Engineer: The target is an ABM domain-containing protein, and the site is a mostly helical patch with adjoining loop and strand residues. The binder is an antibody Fv.

Target: MILEVAVLDVIAGRTPQFEINFNMAKKLISSIEGFADLQLQRCLEQPNRYILLVNWDTLESHTTGFRQSAVYQEWKKLLHEFYNPFPVVQHYELINEA

Starting design: VH: QVQLQQSGAELVKPGASVKLSCKASGYTFTGFFMYWVKQRPGQGLEWIGEIYPSDGNTNFNEKFKSKATLTVDKSSSTAYMQLSSLTSEDSAVYYCTRDLFFRYWGQGTLVTVSA VL: DIQMTQSPASLSVSVGETVTITCRASENISNLLAWYQQKQGKSPQLLVYAADHLADGVPSRFSGSGSGTQYSLKINSLQSEDFGSYYCQHDFLFTVTFGGGTKLEIK

The predicted pose of the binder on its target:
């Protein structure tokens, strides 16, 4: 299980439409072999900032399976216009939990 | 392994309602859209609607918007479809299925509406 | 709404022949198209997803192709277990649309 983490900075004034488009976009990412679940959380201190958390079975499920799919092209069409700047995406493995 | 186990066949009278179930196992239930599909005898497939179990958000084929209600029980990993005001046109096999490309299908539930 | 026109509605063919089934979409569907096989009394089974990706466990005699508005399923060297019904399907953010189906019968 690998966690994808992206901090999303959404253009001021665009957050309502971003959230609408994200509800549609989750159909796309959830169709990918190796997708497990996701959360989109909004930052309380910075109202245009979100964190996207996605659990994948393997790193390759995200980097190859999703990122190289026709489905990813539709994901970009829905979401990429909202980002300023574009997010840095990183992957994490579980080391500990309570 | 992903499994979708649907409830048993239903024999119902016109005007009644019926609630069909689809119990999911082998994956994180809240992470995937669940879809419902209708097939009348000798006919093709029709999409009824979809639900995202995490937040309960739904989308429907306009044809079924007033006919079907989709819900989930996250604690039992079970999706439900209630069909209301049944007519003979509702006699069909109903499938639950998962993912954009309907990779996993339930076995189907036969609903017979007898006049 | 996106319309999916599947043809032919039925085919009568012999084992060993090659079959092509087509789906035409009323607008560009960006390769978000799947093909299903359904045998009498059974659930549909996924054959092809994303227009040309073969699902796990599906024999290599099946293949999908196409782009834009025109898509095809090809079955090379038809086997006796391939008889049944075939459906194309488009799924995108707002709608799910099936083609009308193709019944493949033994000649």
């Amino acid at each position: 299980m690998i966690l994808e983490v992206a901090v999303l900075d959404v253009i001021a004034g665009r957050t309502p439409q971003f959230e609408i488009n994200f509800n549609m976009a989750k159909k796309l990412i959830s169709s990918i072999e190796g997708f497990a679940d996701l959360q989109l959380q909004r930052c309380l201190e910075q109202p245009n900032r979100y964190i996207l958390l996605v659990n994948w079975d393997t790193l390759e499920s995200h980097t190859t399976g999703f990122r190289q799919s026709a489905v990813y092209q539709e994901w970009k069409k829905l979401l990429h216009e909202f980002y300023n700047p574009f997010p840095v995406v990183q992957h994490y493995e579980l080391i500990n939990e309570a | 392994q992903v499994q979708l186990q649907q409830s048993g066949a239903e024999l119902v009278k016109p005007g009644a309602s019926v609630k069909l179930s689809c119990k999911a196992s082998g994956y994180t239930f809240t992470g995937f859209f669940m879809y419902w599909v209708k097939q009348r005898p000798g006919q093709g497939l029709e999409w009824i609607g979809e639900i995202y179990p995490s937040d309960g958000n739904t989308n429907f084929n306009e044809k079924f918007k007033s006919k079907a209600t989709l819900t989930v029980d996250k604690s039992s990993s079970t999706a439900y479809m209630q069909l209301s005001s049944l007519t003979s046109e509702d006699s069909a096999v109903y499938y639950c299925t998962r993912d954009l490309f309907f990779r996993y299908w339930g076995q189907g539930t036969l609903v017979t509406v007898s006049a | 709404d996106i319309q999916m026109t599947q043809s032919p509605a039925s085919l009568s063919v012999s084992v060993g022949e090659t079959v092509t089934i087509t789906c035409r979409a009323s607008e560009n569907i960006s390769n978000l198209l799947a093909w299903y096989q359904q045998k009498q009394g059974k659930s549909p089974q996924l054959l092809v997803y994303a227009a040309d990706h073969l699902a796990d466990g599906v024999p290599s005699r099946f293949s999908g192709s196409g782009s834009g508005t025109q898509y095809s399923l090809k079955i090379n060297s038809l086997q006796s277990e391939d008889f049944g019904s075939y459906y194309c399907q488009h799924d995108f953010l707002f709608t799910v649309t099936f083609g009308g189906g193709t019944k493949l019968e033994i000649k």

Analyst: Numbering is sequential along each chain, and residues without VH or VL belong to the target. All structures and binding changes here come from a model's predictions, not measurements.

Engineer: Does VH Tyr104Arg, in CDR-H3, favour or disfavour predicted complex formation? The start has no reliable pose, so the tyrosine's contacts are unknown.

Analyst: Neither. The pose remains too uncertain to interpret, and the start stays the running best.

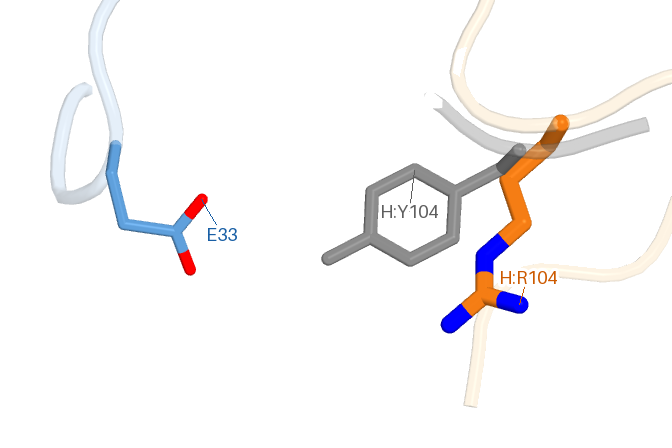
VH Tyr104Arg near Glu33, with the old side chain gray, the new one orange and target residues blue. These views use one predicted model apiece and draw its polar contacts as dashes; the text follows the consensus of the predictions, so the two can differ.

Engineer: Say whether VH Phe32His, in CDR-H1, raises predicted binding. The phenylalanine's contacts are likewise unknown.

Analyst: It does, greatly, and this becomes the running best. Histidine hydrogen-bonds to the backbone of Ser30 and Phe35 and packs against Phe35. Its ring nitrogens, which phenylalanine lacks, probably anchor the pose.

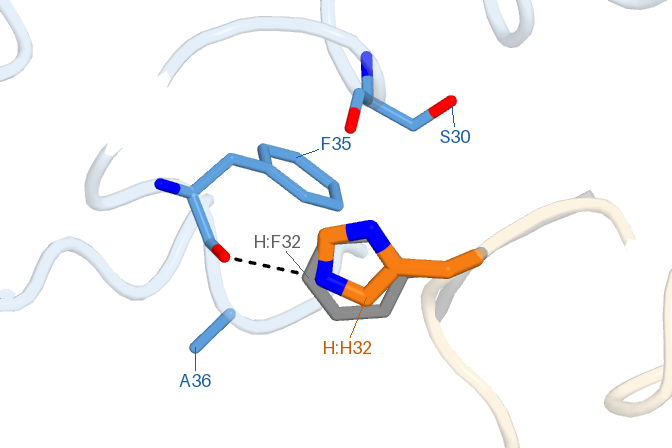
VH Phe32His with Ser30, Phe35 and Ala36.

Engineer: In CDR-H2, VH Asn57 grazes Asn23. Evaluate VH Asn57Leu: better binder, worse or equivalent?

Analyst: Equivalent in the model, so it isn't kept. Leucine rests against Asn23, and VL Ser30 gains a hydrogen bond to Glu74. Nonpolar contact with a polar amide may offer little.

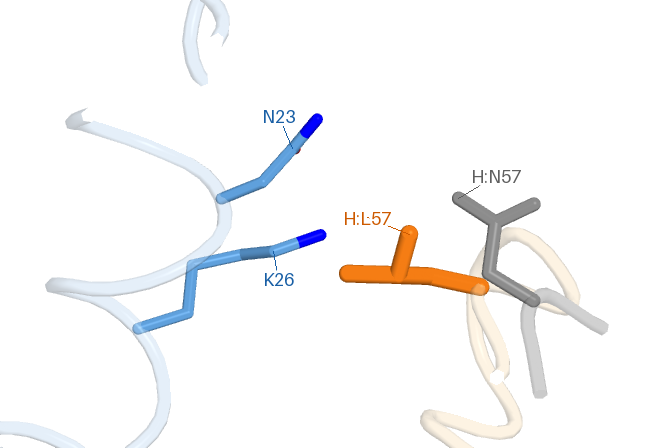
VH Asn57Leu with Asn23 and Lys26.

Engineer: VH Glu50, in CDR-H2, forms a salt bridge with Lys27. Is VH Glu50Tyr deleterious to binding?

Analyst: No, it is predicted to be neutral, and glutamate stays. Tyrosine lies against Lys27, perhaps offsetting the lost charge pair in this background.

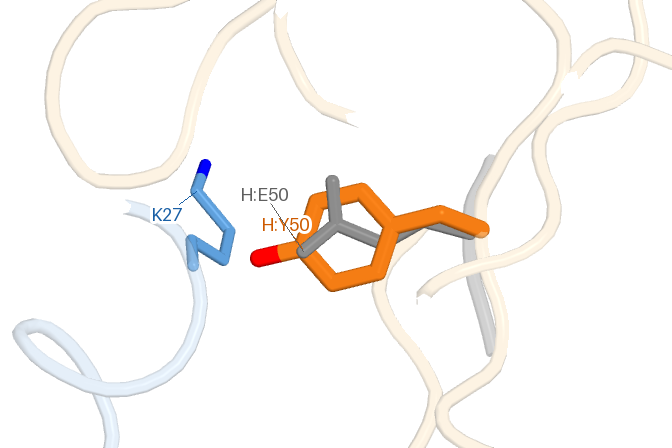
VH Glu50Tyr with Lys27.

Engineer: VL Phe94, in CDR-L3, packs against Met24. Does VL Phe94Asn push affinity up or down?

Analyst: Up, by prediction, making a new running best. Asparagine only brushes Lys27, and VH His32 stops packing on Phe35. However, VL Leu93 now meets Lys27 and Leu28, and VL Leu32 meets Leu28. Removing the bulky ring probably lets these leucines settle against the helix.

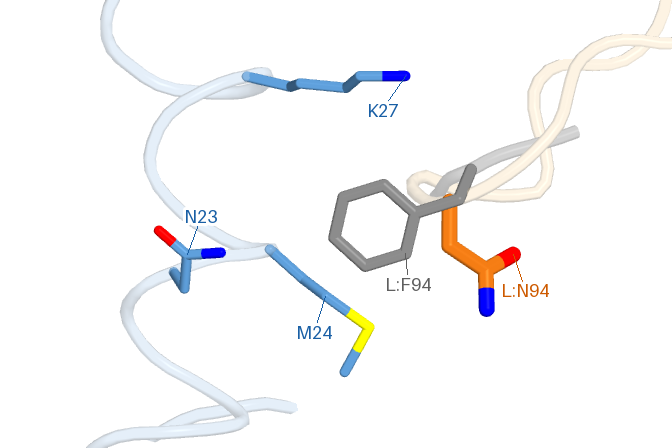
VL Phe94Asn with Asn23, Met24 and Lys27.

Engineer: VL Asn31, in CDR-L1, lightly touches Ala70 and Glu74. Is VL Asn31Ser likely to gain or lose affinity?

Analyst: The model expects a loss, so asparagine stays. Serine makes no lasting contact, VL Leu32 leaves Leu28, and VH Tyr35 leaves Lys27. Asparagine may help position its loop.

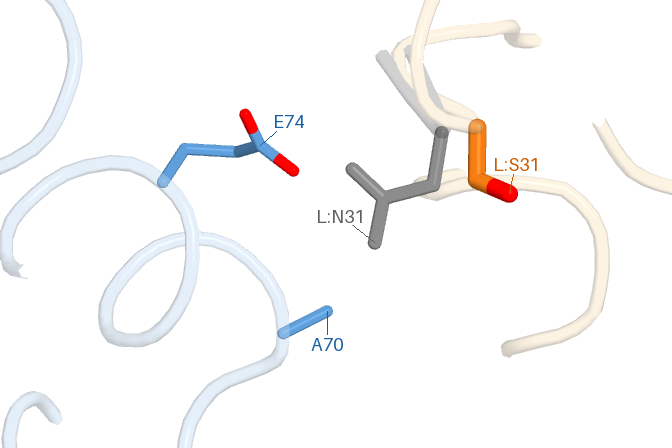
VL Asn31Ser with Ala70 and Glu74.

Engineer: VH Asp99, in CDR-H3, sits against Ser31. Is complex formation favoured by VH Asp99Gln?

Analyst: It is strongly disfavoured in the prediction, and dropped. Glutamine keeps that contact and hydrogen-bonds to the Ser31 backbone, and CDR-H1 gains packing, but VL Leu32 loses Leu28. Aspartate's length or charge may matter more than an added bond.

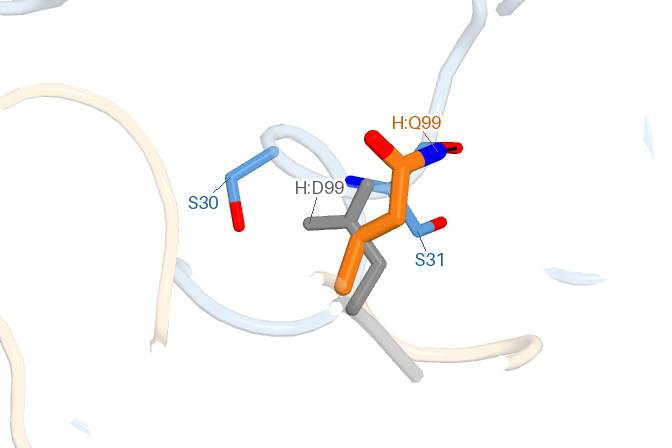
VH Asp99Gln with Ser30 and Ser31.

Engineer: VH Phe102, in CDR-H3, has no persistent target contact. Does VH Phe102Met raise binding?

Analyst: It doesn't; predicted binding is flat, and the running best stands. Methionine also stays clear of the target, which probably makes this hydrophobic exchange harmless.

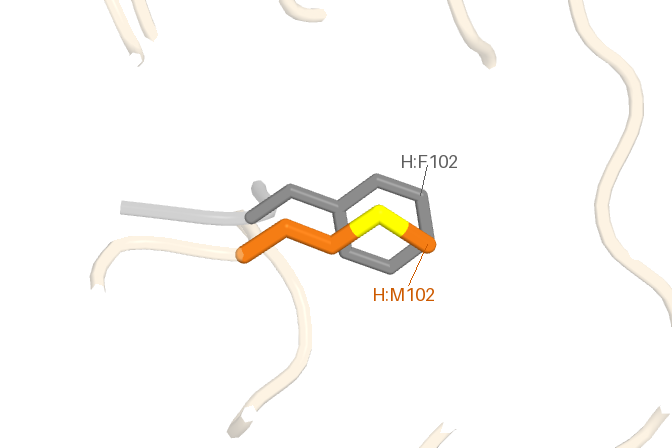
VH Phe102Met, with no target residue close enough to draw.

Engineer: VH Tyr35, in CDR-H1, lies against Lys27. How do you rate VH Tyr35Lys as a binder?

Analyst: Much worse, as modelled, so tyrosine stays. Lysine finds no steady partner, and despite gains elsewhere, VL Leu32 and VL Leu93 both lose Leu28, the latter also Lys27. A positive charge beside Lys27 is probably repelled.

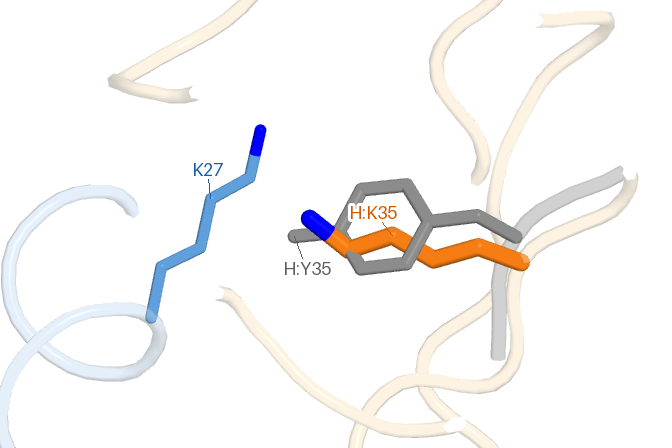
VH Tyr35Lys with Lys27.

Engineer: Back to VH Asp99, against Ser31. Is VH Asp99Gly deleterious?

Analyst: Yes, severely in the prediction, and it is discarded. Glycine only skims Ser30 and Ser31. VH Arg98 gains a salt bridge with Glu33, but packing on Lys27 and Leu28 erodes. With both longer and shorter replacements losing, aspartate may be holding CDR-H3 in shape.

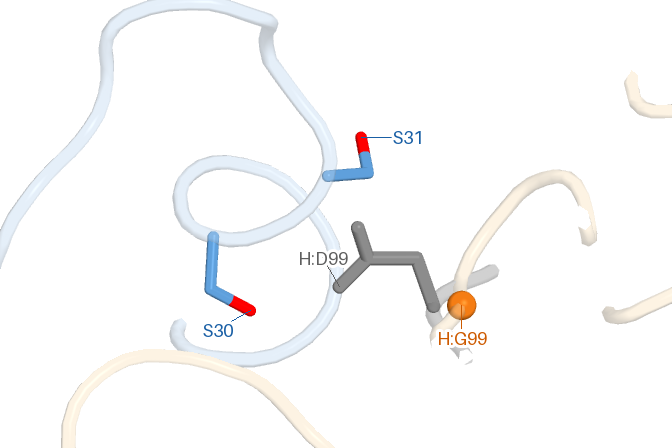
VH Asp99Gly with Ser30 and Ser31.

Engineer: VL Ala50, in CDR-L2, just reaches Ala70. Which way does VL Ala50Phe push affinity?

Analyst: Sharply down, the model says, so alanine stays. The ring covers Ala70, Val71 and Glu74, but VH Phe101 loses Val71, VH Tyr35 loses Lys27, and VL Leu32 loses Leu28. Its bulk seems to wedge existing contacts apart.

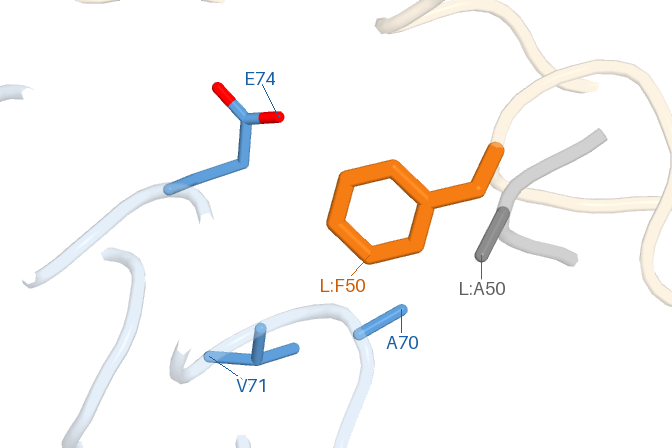
VL Ala50Phe with Ala70, Val71 and Glu74.

Engineer: VH Glu50 still pairs with Lys27. Assess VH Glu50Tyr with VL Phe94Asn now present: gain or loss?

Analyst: A predicted loss, so it isn't adopted. Tyrosine again lies on Lys27, but VH Tyr35 loses that lysine, and VL Leu93 loses Lys27 and Leu28. The ring may crowd the packing that arrived with VL Phe94Asn, which would explain why it was neutral earlier.

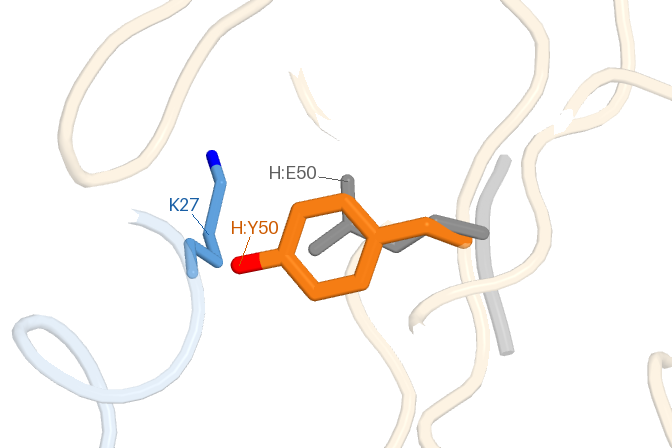
VH Glu50Tyr with Lys27.

Engineer: VH Asp55, in CDR-H2, makes a salt bridge with Lys26. Does VH Asp55Thr favour or disfavour the complex?

Analyst: The model disfavours it, and aspartate stays. Threonine has no stable contact and the pose shifts, with VH Tyr52 leaving Lys26 and VL Leu93 leaving Met24, among other changes. The charge pair probably tethers this loop.

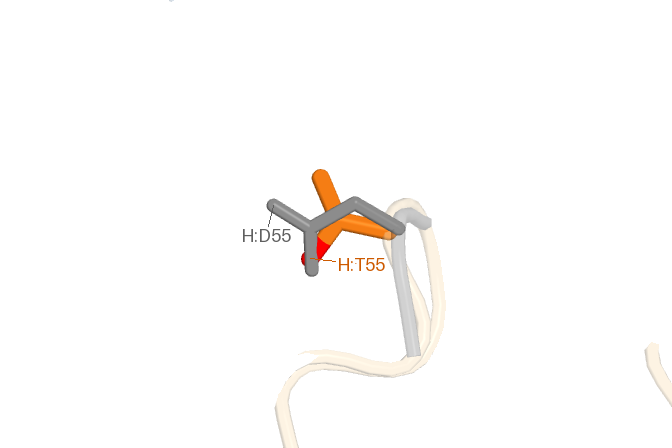
VH Asp55Thr, with the old binder laid onto the new pose and no target residue close enough to draw.

Engineer: VH Phe33, in CDR-H1, spans Lys26 and Lys27. Say whether VH Phe33Gln raises binding.

Analyst: It doesn't; it lowers predicted binding steeply and is set aside. Glutamine retains only Lys27, and VL Leu32 and VL Leu93 lose Leu28. A flat ring likely covers the lysines' hydrocarbon stems better than a flexible amide.

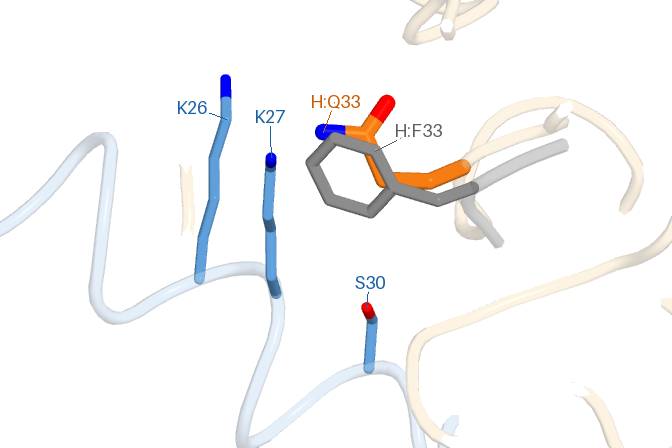
VH Phe33Gln with Lys26, Lys27 and Ser30.

Engineer: In the running best, VH Tyr104 grazes Glu33. Is VH Tyr104Ala better, worse or equivalent?

Analyst: A worse binder by prediction, so it isn't kept. Alanine makes no steady contact, VH Tyr35 loses Lys27, and VH His32 regains packing on Phe35. Why this peripheral substitution matters is unclear.

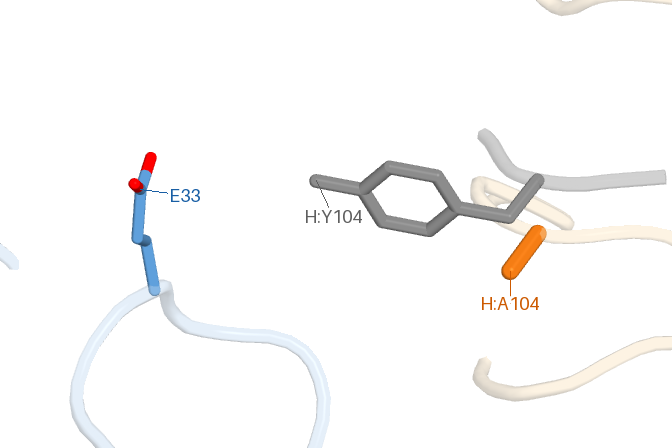
VH Tyr104Ala near Glu33.

Engineer: Is VH Tyr104Thr, replacing that same tyrosine beside Glu33, deleterious?

Analyst: No, it is modelled as neutral, and the running best is unchanged. Threonine also lacks steady contact, so touching Glu33 seems dispensable. It may support the loop better than alanine does.

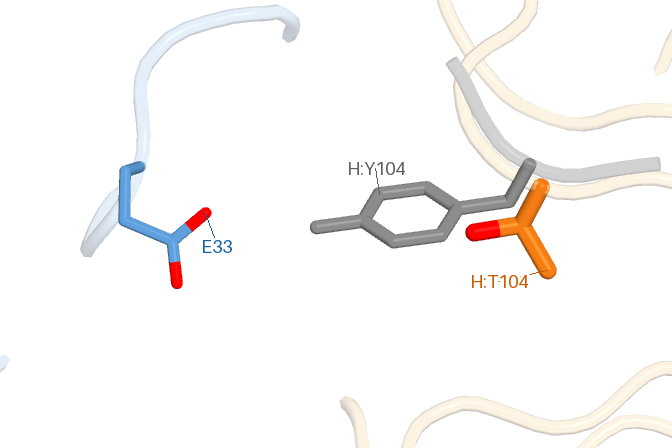
VH Tyr104Thr near Glu33.

Engineer: VH Phe101, in CDR-H3, rests on Val71. Your opinion on VH Phe101Tyr: affinity up or down?

Analyst: Predicted down, so phenylalanine stays. Tyrosine hardly reaches Val71, and despite new contacts elsewhere, VL Leu32 loses Leu28 and VH Tyr35 loses Lys27. The hydroxyl probably suits this nonpolar spot poorly.

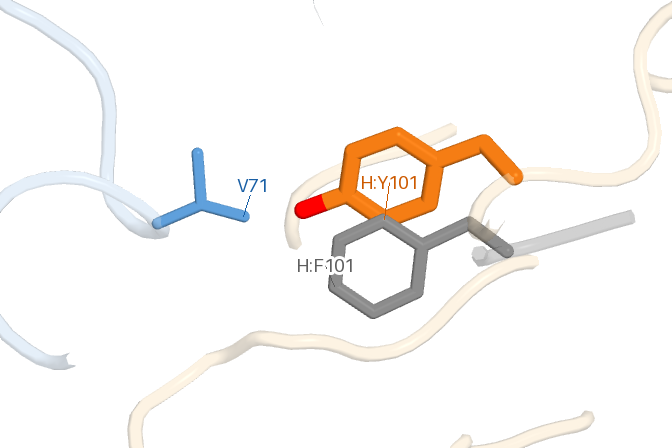
VH Phe101Tyr with Val71.

Engineer: VH Tyr52, in CDR-H2, packs along Lys26. Is VH Tyr52Asp likely to gain or lose affinity?

Analyst: Likely to lose a great deal, the model predicts. Aspartate forms a salt bridge with Lys26 and VL gains contacts with Glu74, but VH Thr28 leaves Ala36, VL Leu32 leaves Leu28, and VL Leu93 leaves Lys27. With VH Asp55 already supplying charge, the ring's packing is probably worth more.

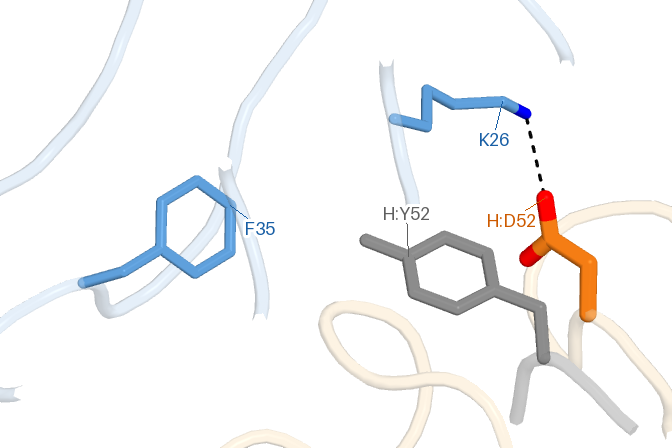
VH Tyr52Asp with Lys26 and Phe35.

Engineer: Which design is best overall?

Analyst: The one carrying VH Phe32His and VL Phe94Asn. It is predicted to bind far better than the start, with a moderately confident interface.

Its sequence: VH: QVQLQQSGAELVKPGASVKLSCKASGYTFTGHFMYWVKQRPGQGLEWIGEIYPSDGNTNFNEKFKSKATLTVDKSSSTAYMQLSSLTSEDSAVYYCTRDLFFRYWGQGTLVTVSA VL: DIQMTQSPASLSVSVGETVTITCRASENISNLLAWYQQKQGKSPQLLVYAADHLADGVPSRFSGSGSGTQYSLKINSLQSEDFGSYYCQHDFLNTVTFGGGTKLEIK

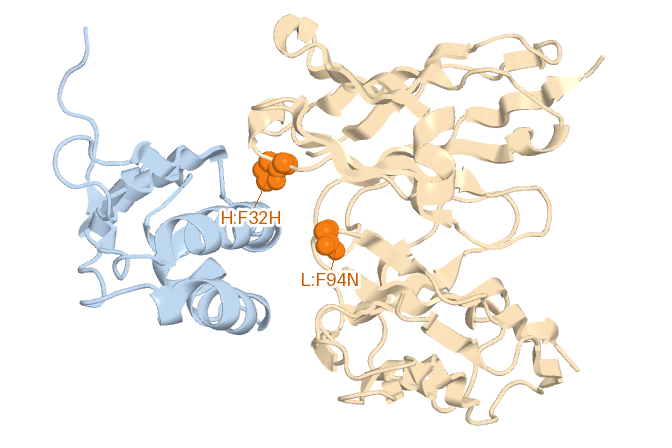
The final complex, with the target pale blue, the binder pale orange and the changed side chains as orange spheres.

Engineer: What does this target want from a binder?

Analyst: The predictions favour both rings and acids around Lys26 and Lys27. VH Phe33, VH Tyr35 and VH Tyr52 provide packing, while VH Asp55 pairs with Lys26, and VH Glu50 and VL Asp91 with Lys27. VH His32 supplies hydrogen bonds to the target's backbone, and VH position 99 prefers aspartate against Ser31.

Nonpolar side chains suit the rest: VH Leu100, VL Leu32 and VL Leu93 on Leu28, and VH Phe101 on Val71. Nearby, asparagine is favoured over phenylalanine at VL position 94 and over serine at VL position 31.

The predictions argue against bulk at VL position 50, positive charge beside Lys27, a hydroxyl at VH position 101, alanine at VH position 104, and trading the lysine-facing rings for polar side chains. A new contact seldom appears to pay when the packing around Lys27 and Leu28 is lost.